Designing a minibinder against EIIABC-Fru

A phenylalanine sits in a loop on our target, offering its aromatic ring to a partner, with histidines and arginines nearby. The target is EIIABC-Fru from Eubacteriales, possibly just one domain of it, and our binder is a helical protein of 79 residues. All structures here are models, so every effect on binding is a prediction, not a measurement.

The target sequence: MQPIIKKENILFDVEAKDKDDMIKQMVESFDKQGYLSDKEQFYKDVLAREEVFSTHIGYGIGIPHGKSSGAIDTGLCVAKPKNPVVWADDDTVDFIIMIAVSNAGKGELHLQILSKLSRLMMHEDFRNKLKNGTKEEVYETLIENLEVE

The starting binder: LEELRREVRRLYRQAEREADESDDPVVKRAMRDLRRYLAELRGDAEEAGPTPPNVAMLLFLMGNLIVDLILYIRERAAQ

In silico complex, binder last:
């Protein structure tokens, strides 16, 4: 069983051409760390979810996710791109948290993580700790606030 | 912002219809969260001064939660 986040899945200064490329690089990071059994399926499912309603949540933050049979462990991947990435229409993001949820559950874990993260993101102090933090500070902030075990 | 508000309102009403009569605790919890966000939007509108930046974030968060909730309900119904 994988931890909710690994330091290896916190990516700084990512050079991404567009949203699809950003998501692809984050999916590759999840796959390298053992969270996926089928990275192509997970990639497709995340993109499909984006098409339903953009995961841009304001303040330059994106939370790409999607229920997928290709995800075998639950975790987060964080990216800070080198340059803002267009996520929806004219909206850009400079801080992204991708959510992978194990396919072993009934789907309720997906809603639970999204709801908890959403409540945390409403607090300016929490957003600032993430956006302005070092890799270690981002890691510690997420571990301390996401009690998924 | 006006388009986002209309879309989220439409999605919220859809979620109410699909969640109606559900005994699923996950659905009840999600609808409770959505009602809390809606009440927060109304409270922000009653404050003196300009609309705070949180309005857009609340709408984005509501939209995401609603979509994921509807997908959850439909998946469970297909079993």
């Amino acid at each position: 069983m994988q931890p909710i986040i690994k330091k290896e899945n916190i990516l700084f200064d990512v050079e991404a051409k567009d949203k699809d490329d950003m998501i692809k690089q984050m999916v590759e990071s999840f796959d390298k760390q053992g969270y996926l059994s089928d990275k192509e399926q997970f990639y497709k499912d995340v993109l499909a979810r984006e098409e339903v309603f953009s995961t841009h949540i304001g303040y330059g933050i994106g939370i790409p996710h999607g229920k997928s049979s290709g995800a075998i462990d639950t975790g987060l991947c964080v990216a800070k791109p080198k340059n803002p990435v267009v996520w929806a229409d004219d909206d850009t993001v400079d801080f992204i948290i991708m959510i992978a949820v194990s396919n072993a559950g009934k789907g309720e874990l997906h809603l639970q993580i999204l709801s908890k993260l959403s409540r945390l993101m409403m607090h300016e102090d929490f957003r600032n700790k993430l956006k302005n933090g070092t890799k270690e500070e981002v890691y510690e902030t997420l571990i301390e606030n996401l009690e998924v075990e | 912002l006006e388009e986002l508000r209309r879309e989220v309102r439409r999605l919220y009403r859809q979620a109410e219809r699909e969640a109606d009569e559900s005994d699923d605790p996950v659905v009840k919890r999600a609808m409770r969260d959505l009602r809390r966000y809606l009440a927060e939007l109304r409270g922000d509108a009653e404050e003196a001064g300009p609309t705070p930046p949180n309005v857009a974030m609340l709408l984005f968060l509501m939209g995401n939660l609603i979509v994921d909730l509807i997908l959850y309900i439909r998946e469970r119904a297909a079993q």

That ring is the target's Phe53. At the outset, the binder's first helix rests against it, the second reaches the target's Ser115 and Arg119, and the third runs across the site from Tyr59 to Lys67. Each step mutates the best design so far, the incumbent, and is judged against it.

Step 1. E7D+N64F is a far poorer predicted binder. Shortening binder residue 7 takes it away from the target's Phe53. On the third helix, Asn64 hydrogen-bonds to the target's Arg49 and the backbone of Ser54. Phenylalanine keeps a backbone bond to Arg49 and packs against Ile57, Ile63, His65 and Leu114, but has no polar side chain to offer. Either mutation could be responsible.

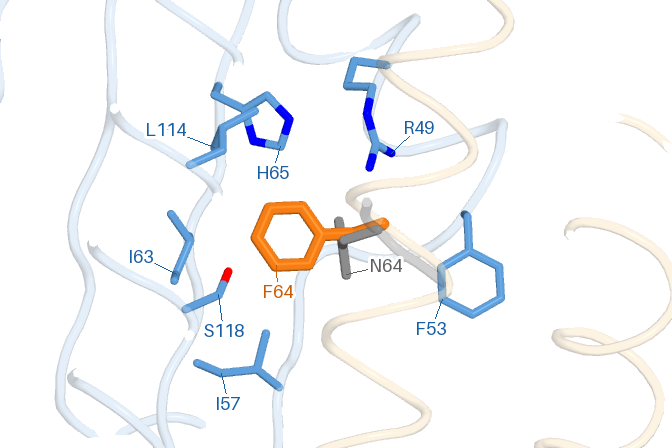
N64F amid target Arg49, Phe53, Ile57, Ile63, His65 and Leu114, with the old side chain gray, the new one orange and the target blue. Throughout, dashed lines are the polar contacts of just the one model drawn; only those that persist from model to model count as bonds in the text.

Step 2. With L61N, computed binding goes down. The binder's Leu61, on the third helix, lies against the target's Ile57, Ser118 and Met122. Asparagine hydrogen-bonds to the Ser118 backbone but leaves both greasy neighbours, which suggests that nonpolar packing is worth more here.

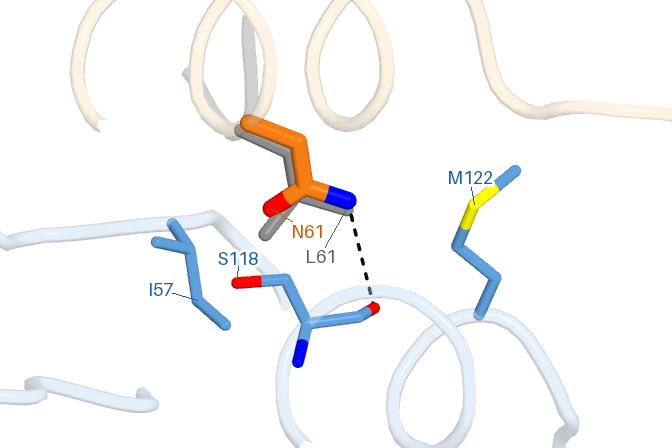
L61N beside target Ile57, Ser118 and Met122.

Step 3. F60W+L71R scores below the incumbent. The binder's Phe60 covers the target loop at His56, Ile57 and Gly58, while tryptophan gives up Gly58 and extends to Phe53 and Ser54. Binder residue 71, which only grazed Arg49, now hydrogen-bonds to the backbone of the target's Lys67. These contacts offer no clear reason for the decline.

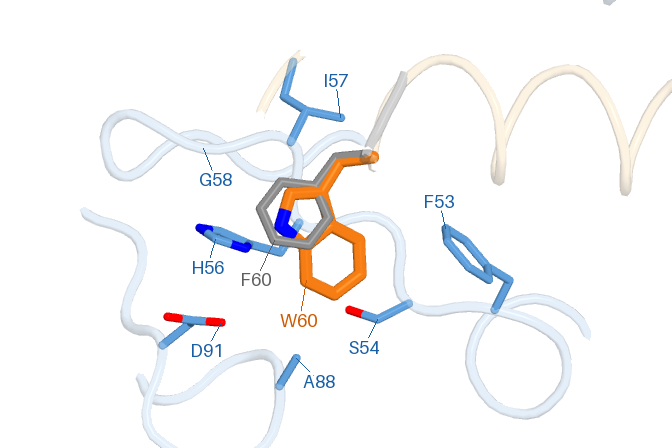
F60W with target Phe53, Ser54, His56, Ile57 and Gly58.

Step 4. V26S+D33K, both on the second helix, is expected to hurt badly. Serine loses the valine's packing against the target's Glu108 and Leu111. Lysine loses the aspartate's hydrogen bond to Ser115 and salt bridge to Arg119. A positive charge may be unwelcome near that arginine, although we cannot separate the two mutations.

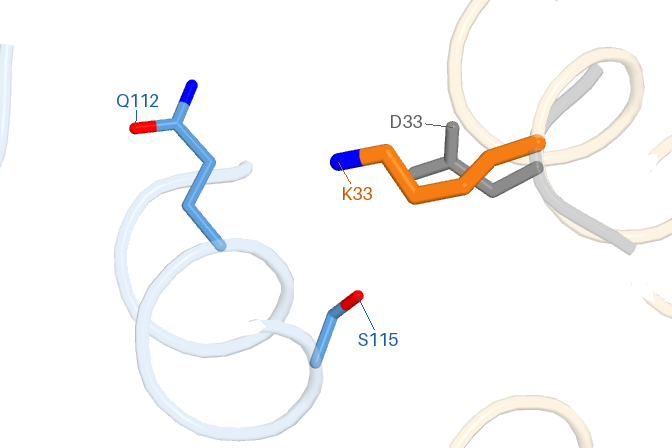
D33K near target Gln112 and Ser115, with the old binder laid onto the new pose.

Step 5. Under R29K+F60R, the modelled interaction gets stronger. Binder residue 29 remains a positive charge near the target's Arg119. Arg60 still packs on His56 and Ile57, and its charged tip forms a salt bridge with the target's Asp91. That bridge is a plausible explanation, but neither mutation is tested alone. Both carry forward in the new incumbent.

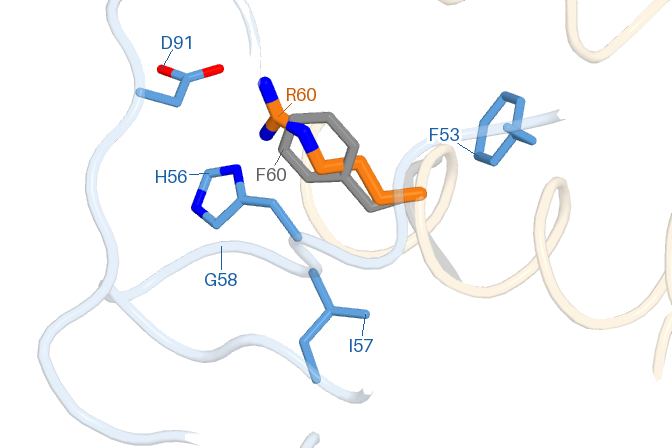
F60R with target His56, Ile57, Gly58 and Asp91.

Step 6. L11R+D33N leaves computed binding about where it was. On the first helix, Arg11 packs against the target's Phe53 as leucine did, and adds a hydrogen bond to the Val52 backbone. The binder's Asn33 keeps the bond to Ser115 but gives up the salt bridge to Arg119. The incumbent stays.

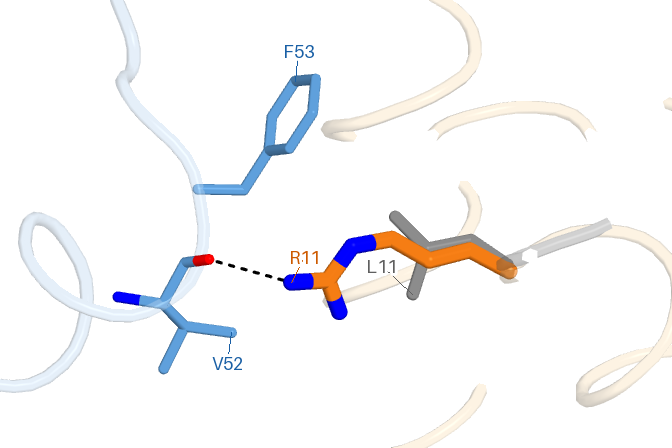
L11R next to target Val52 and Phe53.

Step 7. R60H+N64Q is a poorer predicted binder. Histidine bonds to the backbone of the target's His56 but loses the Asp91 salt bridge. The binder's Gln64 retains asparagine's hydrogen bonds and adds packing on Thr55 and Leu114. The lost bridge may matter, or the longer amide may fit less comfortably.

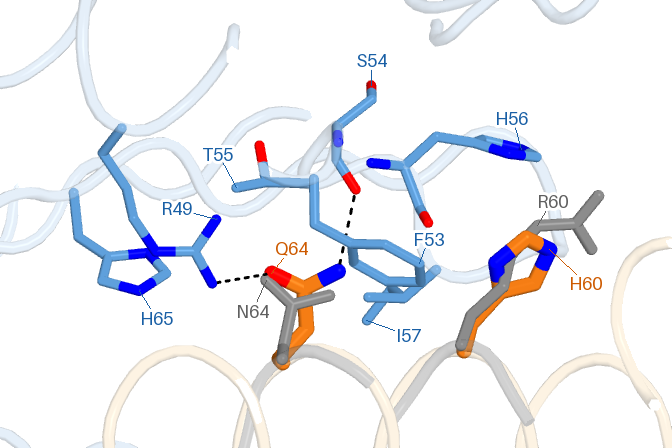
R60H+N64Q with target Arg49, Phe53, Ser54, Thr55, His56 and Ile57.

Step 8. E7D+Y37F is expected to hurt. On the second helix, Tyr37 makes only glancing contact in this incumbent, whereas phenylalanine packs on the target's Ser118 and Arg119. Meanwhile Asp7 again falls short of Phe53, and the binder's Leu4 and Val8 leave that ring too. Uncovering Phe53 is a likely cost, though E7D is not isolated.

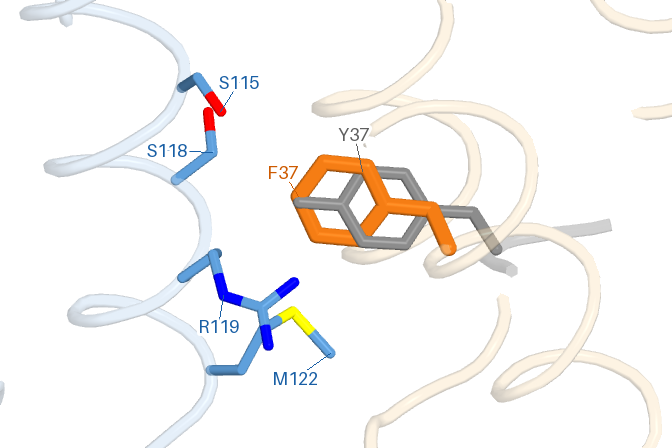
Y37F near target Ser115, Ser118, Arg119 and Met122.

Step 9. L11R alone scores level with the incumbent, which stays. The arginine again keeps leucine's contact with the target's Phe53 and bonds to the Val52 backbone, so its long aliphatic stem seems an adequate substitute. By comparison with step 6, we can infer that the binder's Asp33 contributes little through its charge.

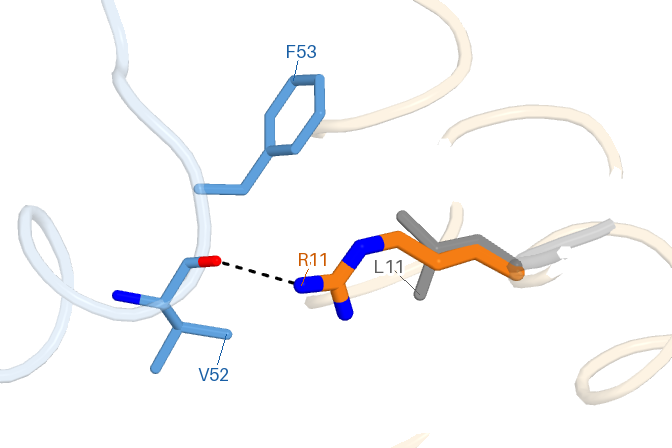
L11R on its own, beside target Val52 and Phe53.

Step 10. With M57R+N64Q, computed binding goes down sharply. The binder's Met57, early in the third helix, nestles among the target's Ile57, Tyr59, Met121 and Met122, and arginine keeps only Tyr59. This time Gln64 also loses the Ser54 bond and the Phe53 contact. A charge probably suits that hydrophobic patch badly, but the mutations may share the blame.

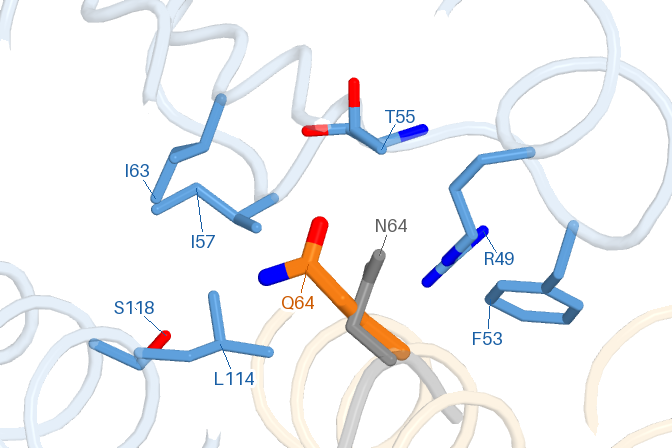
N64Q among target Arg49, Phe53, Thr55, Ile57 and Leu114.

Step 11. G63M scores below the incumbent. Gly63, on the binder's third helix, scarcely meets the target's Phe53. Methionine packs against the ring, but the binder's Glu7, Val8 and Leu11 all lose it. The new side chain appears to displace the first helix from its partner.

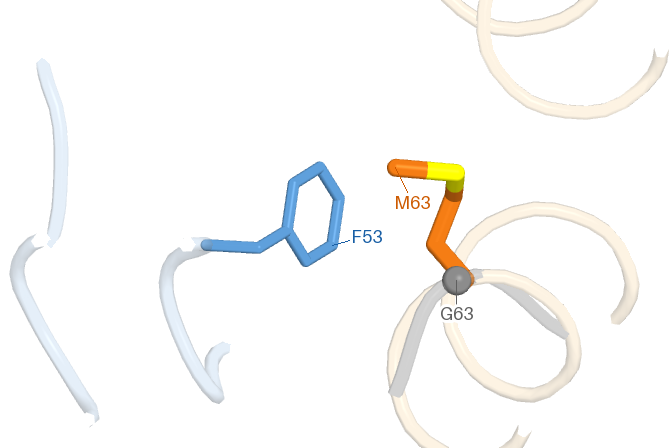
G63M against target Phe53.

Step 12. For G63Y, the modelled interaction gets much weaker. Tyrosine likewise takes over the target's Phe53 at the expense of the same first-helix residues. A bulkier, stiffer group costs more, so glycine's value is probably the room it leaves.

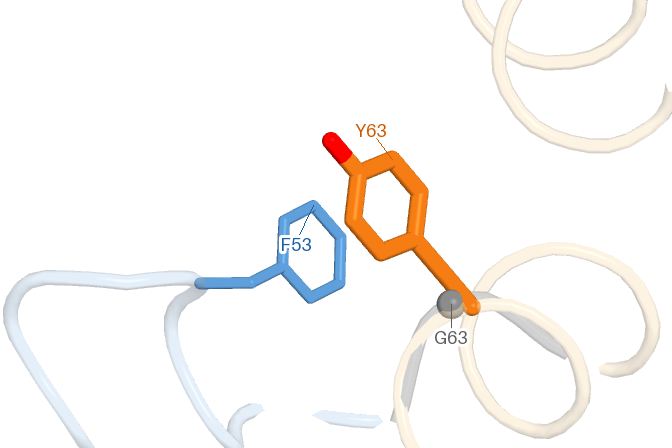
G63Y against target Phe53.

Step 13. Y72R is a better predicted binder. Late in the third helix, Tyr72 packs on the target's Gly107, Glu108 and Leu111. Arginine abandons that packing and sits near Lys67, a like charge, so the local contacts do not explain the gain. The benefit may be indirect, since the binder's Tyr37 now packs on Leu111 and Ser115, and its Glu40 on Arg119. This becomes the incumbent.

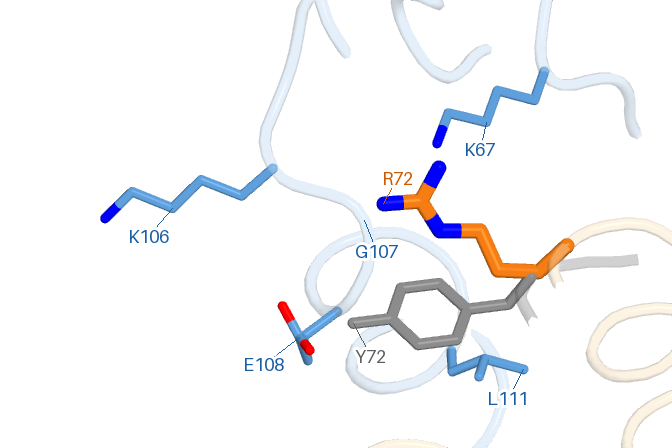
Y72R with target Lys67, Gly107, Glu108 and Leu111.

Step 14. E40D+V67L makes little difference to predicted binding. On the second helix, Asp40 preserves the glutamate's salt bridge to the target's Arg119. On the third, Leu67 keeps the valine's packing on Val52 and Phe53 and also reaches Arg49. The chemistry is conserved, and the incumbent holds.

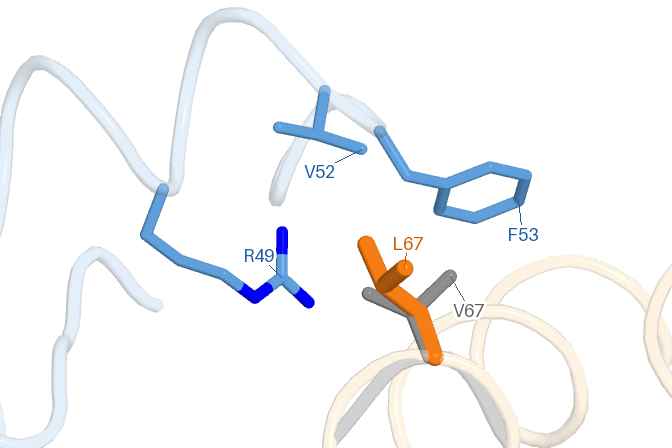
V67L beside target Arg49, Val52 and Phe53.

Step 15. D68N is expected to hurt severely. The binder's Asp68, on the third helix, forms a salt bridge with the target's Arg49 and hydrogen-bonds to His65 and His110. Asparagine keeps the histidine bonds but loses the bridge, and some second-helix packing slips as well. Because the two side chains are so alike in shape, the negative charge looks decisive.

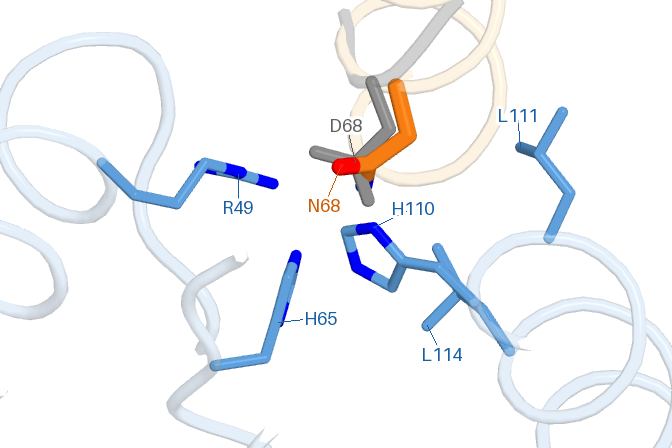
D68N with target Arg49, His65, His110 and Leu114.

Step 16. T51S+L65M leaves the modelled interaction essentially unchanged. Binder residue 51, in a loop, only brushes the target's Tyr59 in either form. On the third helix, Met65 packs on Leu114 and Ser115 just as leucine does, so either nonpolar chain seems to serve. Neither mutation is kept.

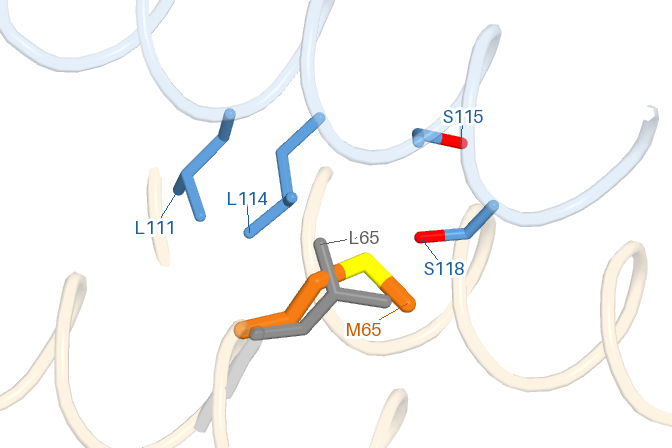
L65M near target Leu111, Leu114, Ser115 and Ser118.

The best design overall comes from step 13 and carries R29K+F60R+Y72R. It is a far better predicted binder than the start, with a confidently modelled interface.

Its sequence: LEELRREVRRLYRQAEREADESDDPVVKKAMRDLRRYLAELRGDAEEAGPTPPNVAMLLRLMGNLIVDLILRIRERAAQ

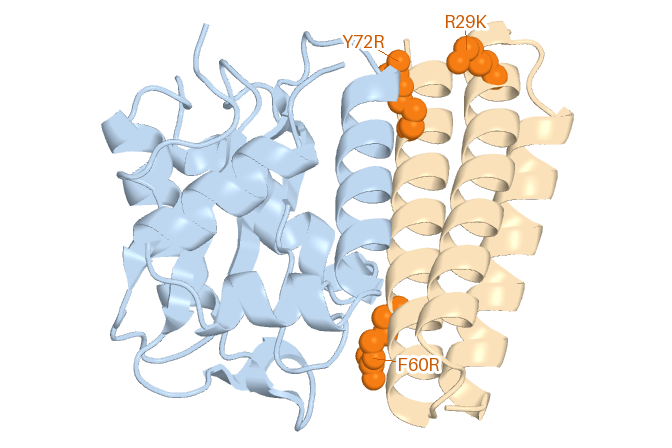
The final complex, with the target pale blue, the binder pale orange and the side chains that differ from the start as orange spheres.

So what does this target want? The predictions favor a third helix that matches each patch it crosses. That means nonpolar Met57 and Leu61 against the target's Ile57 and Met122, and a negative Asp68 facing its Arg49. They also favor a compact amide at binder position 64, although its replacements were only tried alongside other mutations. Arginine is favored at binder positions 60 and 72, but the reasons are uncertain, and the Asp91 bridge is absent from the final model.

Around the target's Phe53, the models prefer glycine at binder position 63, leaving room for Glu7 and a leucine or arginine at 11. In the final model, the second helix meets the target's Arg119 with acidic side chains at 40 and 44, and conservative swaps appear tolerated at binder positions 40, 51, 65 and 67. The predictions argue against bulk at 63, polar groups on the hydrophobic patch, and removing the charge at 68.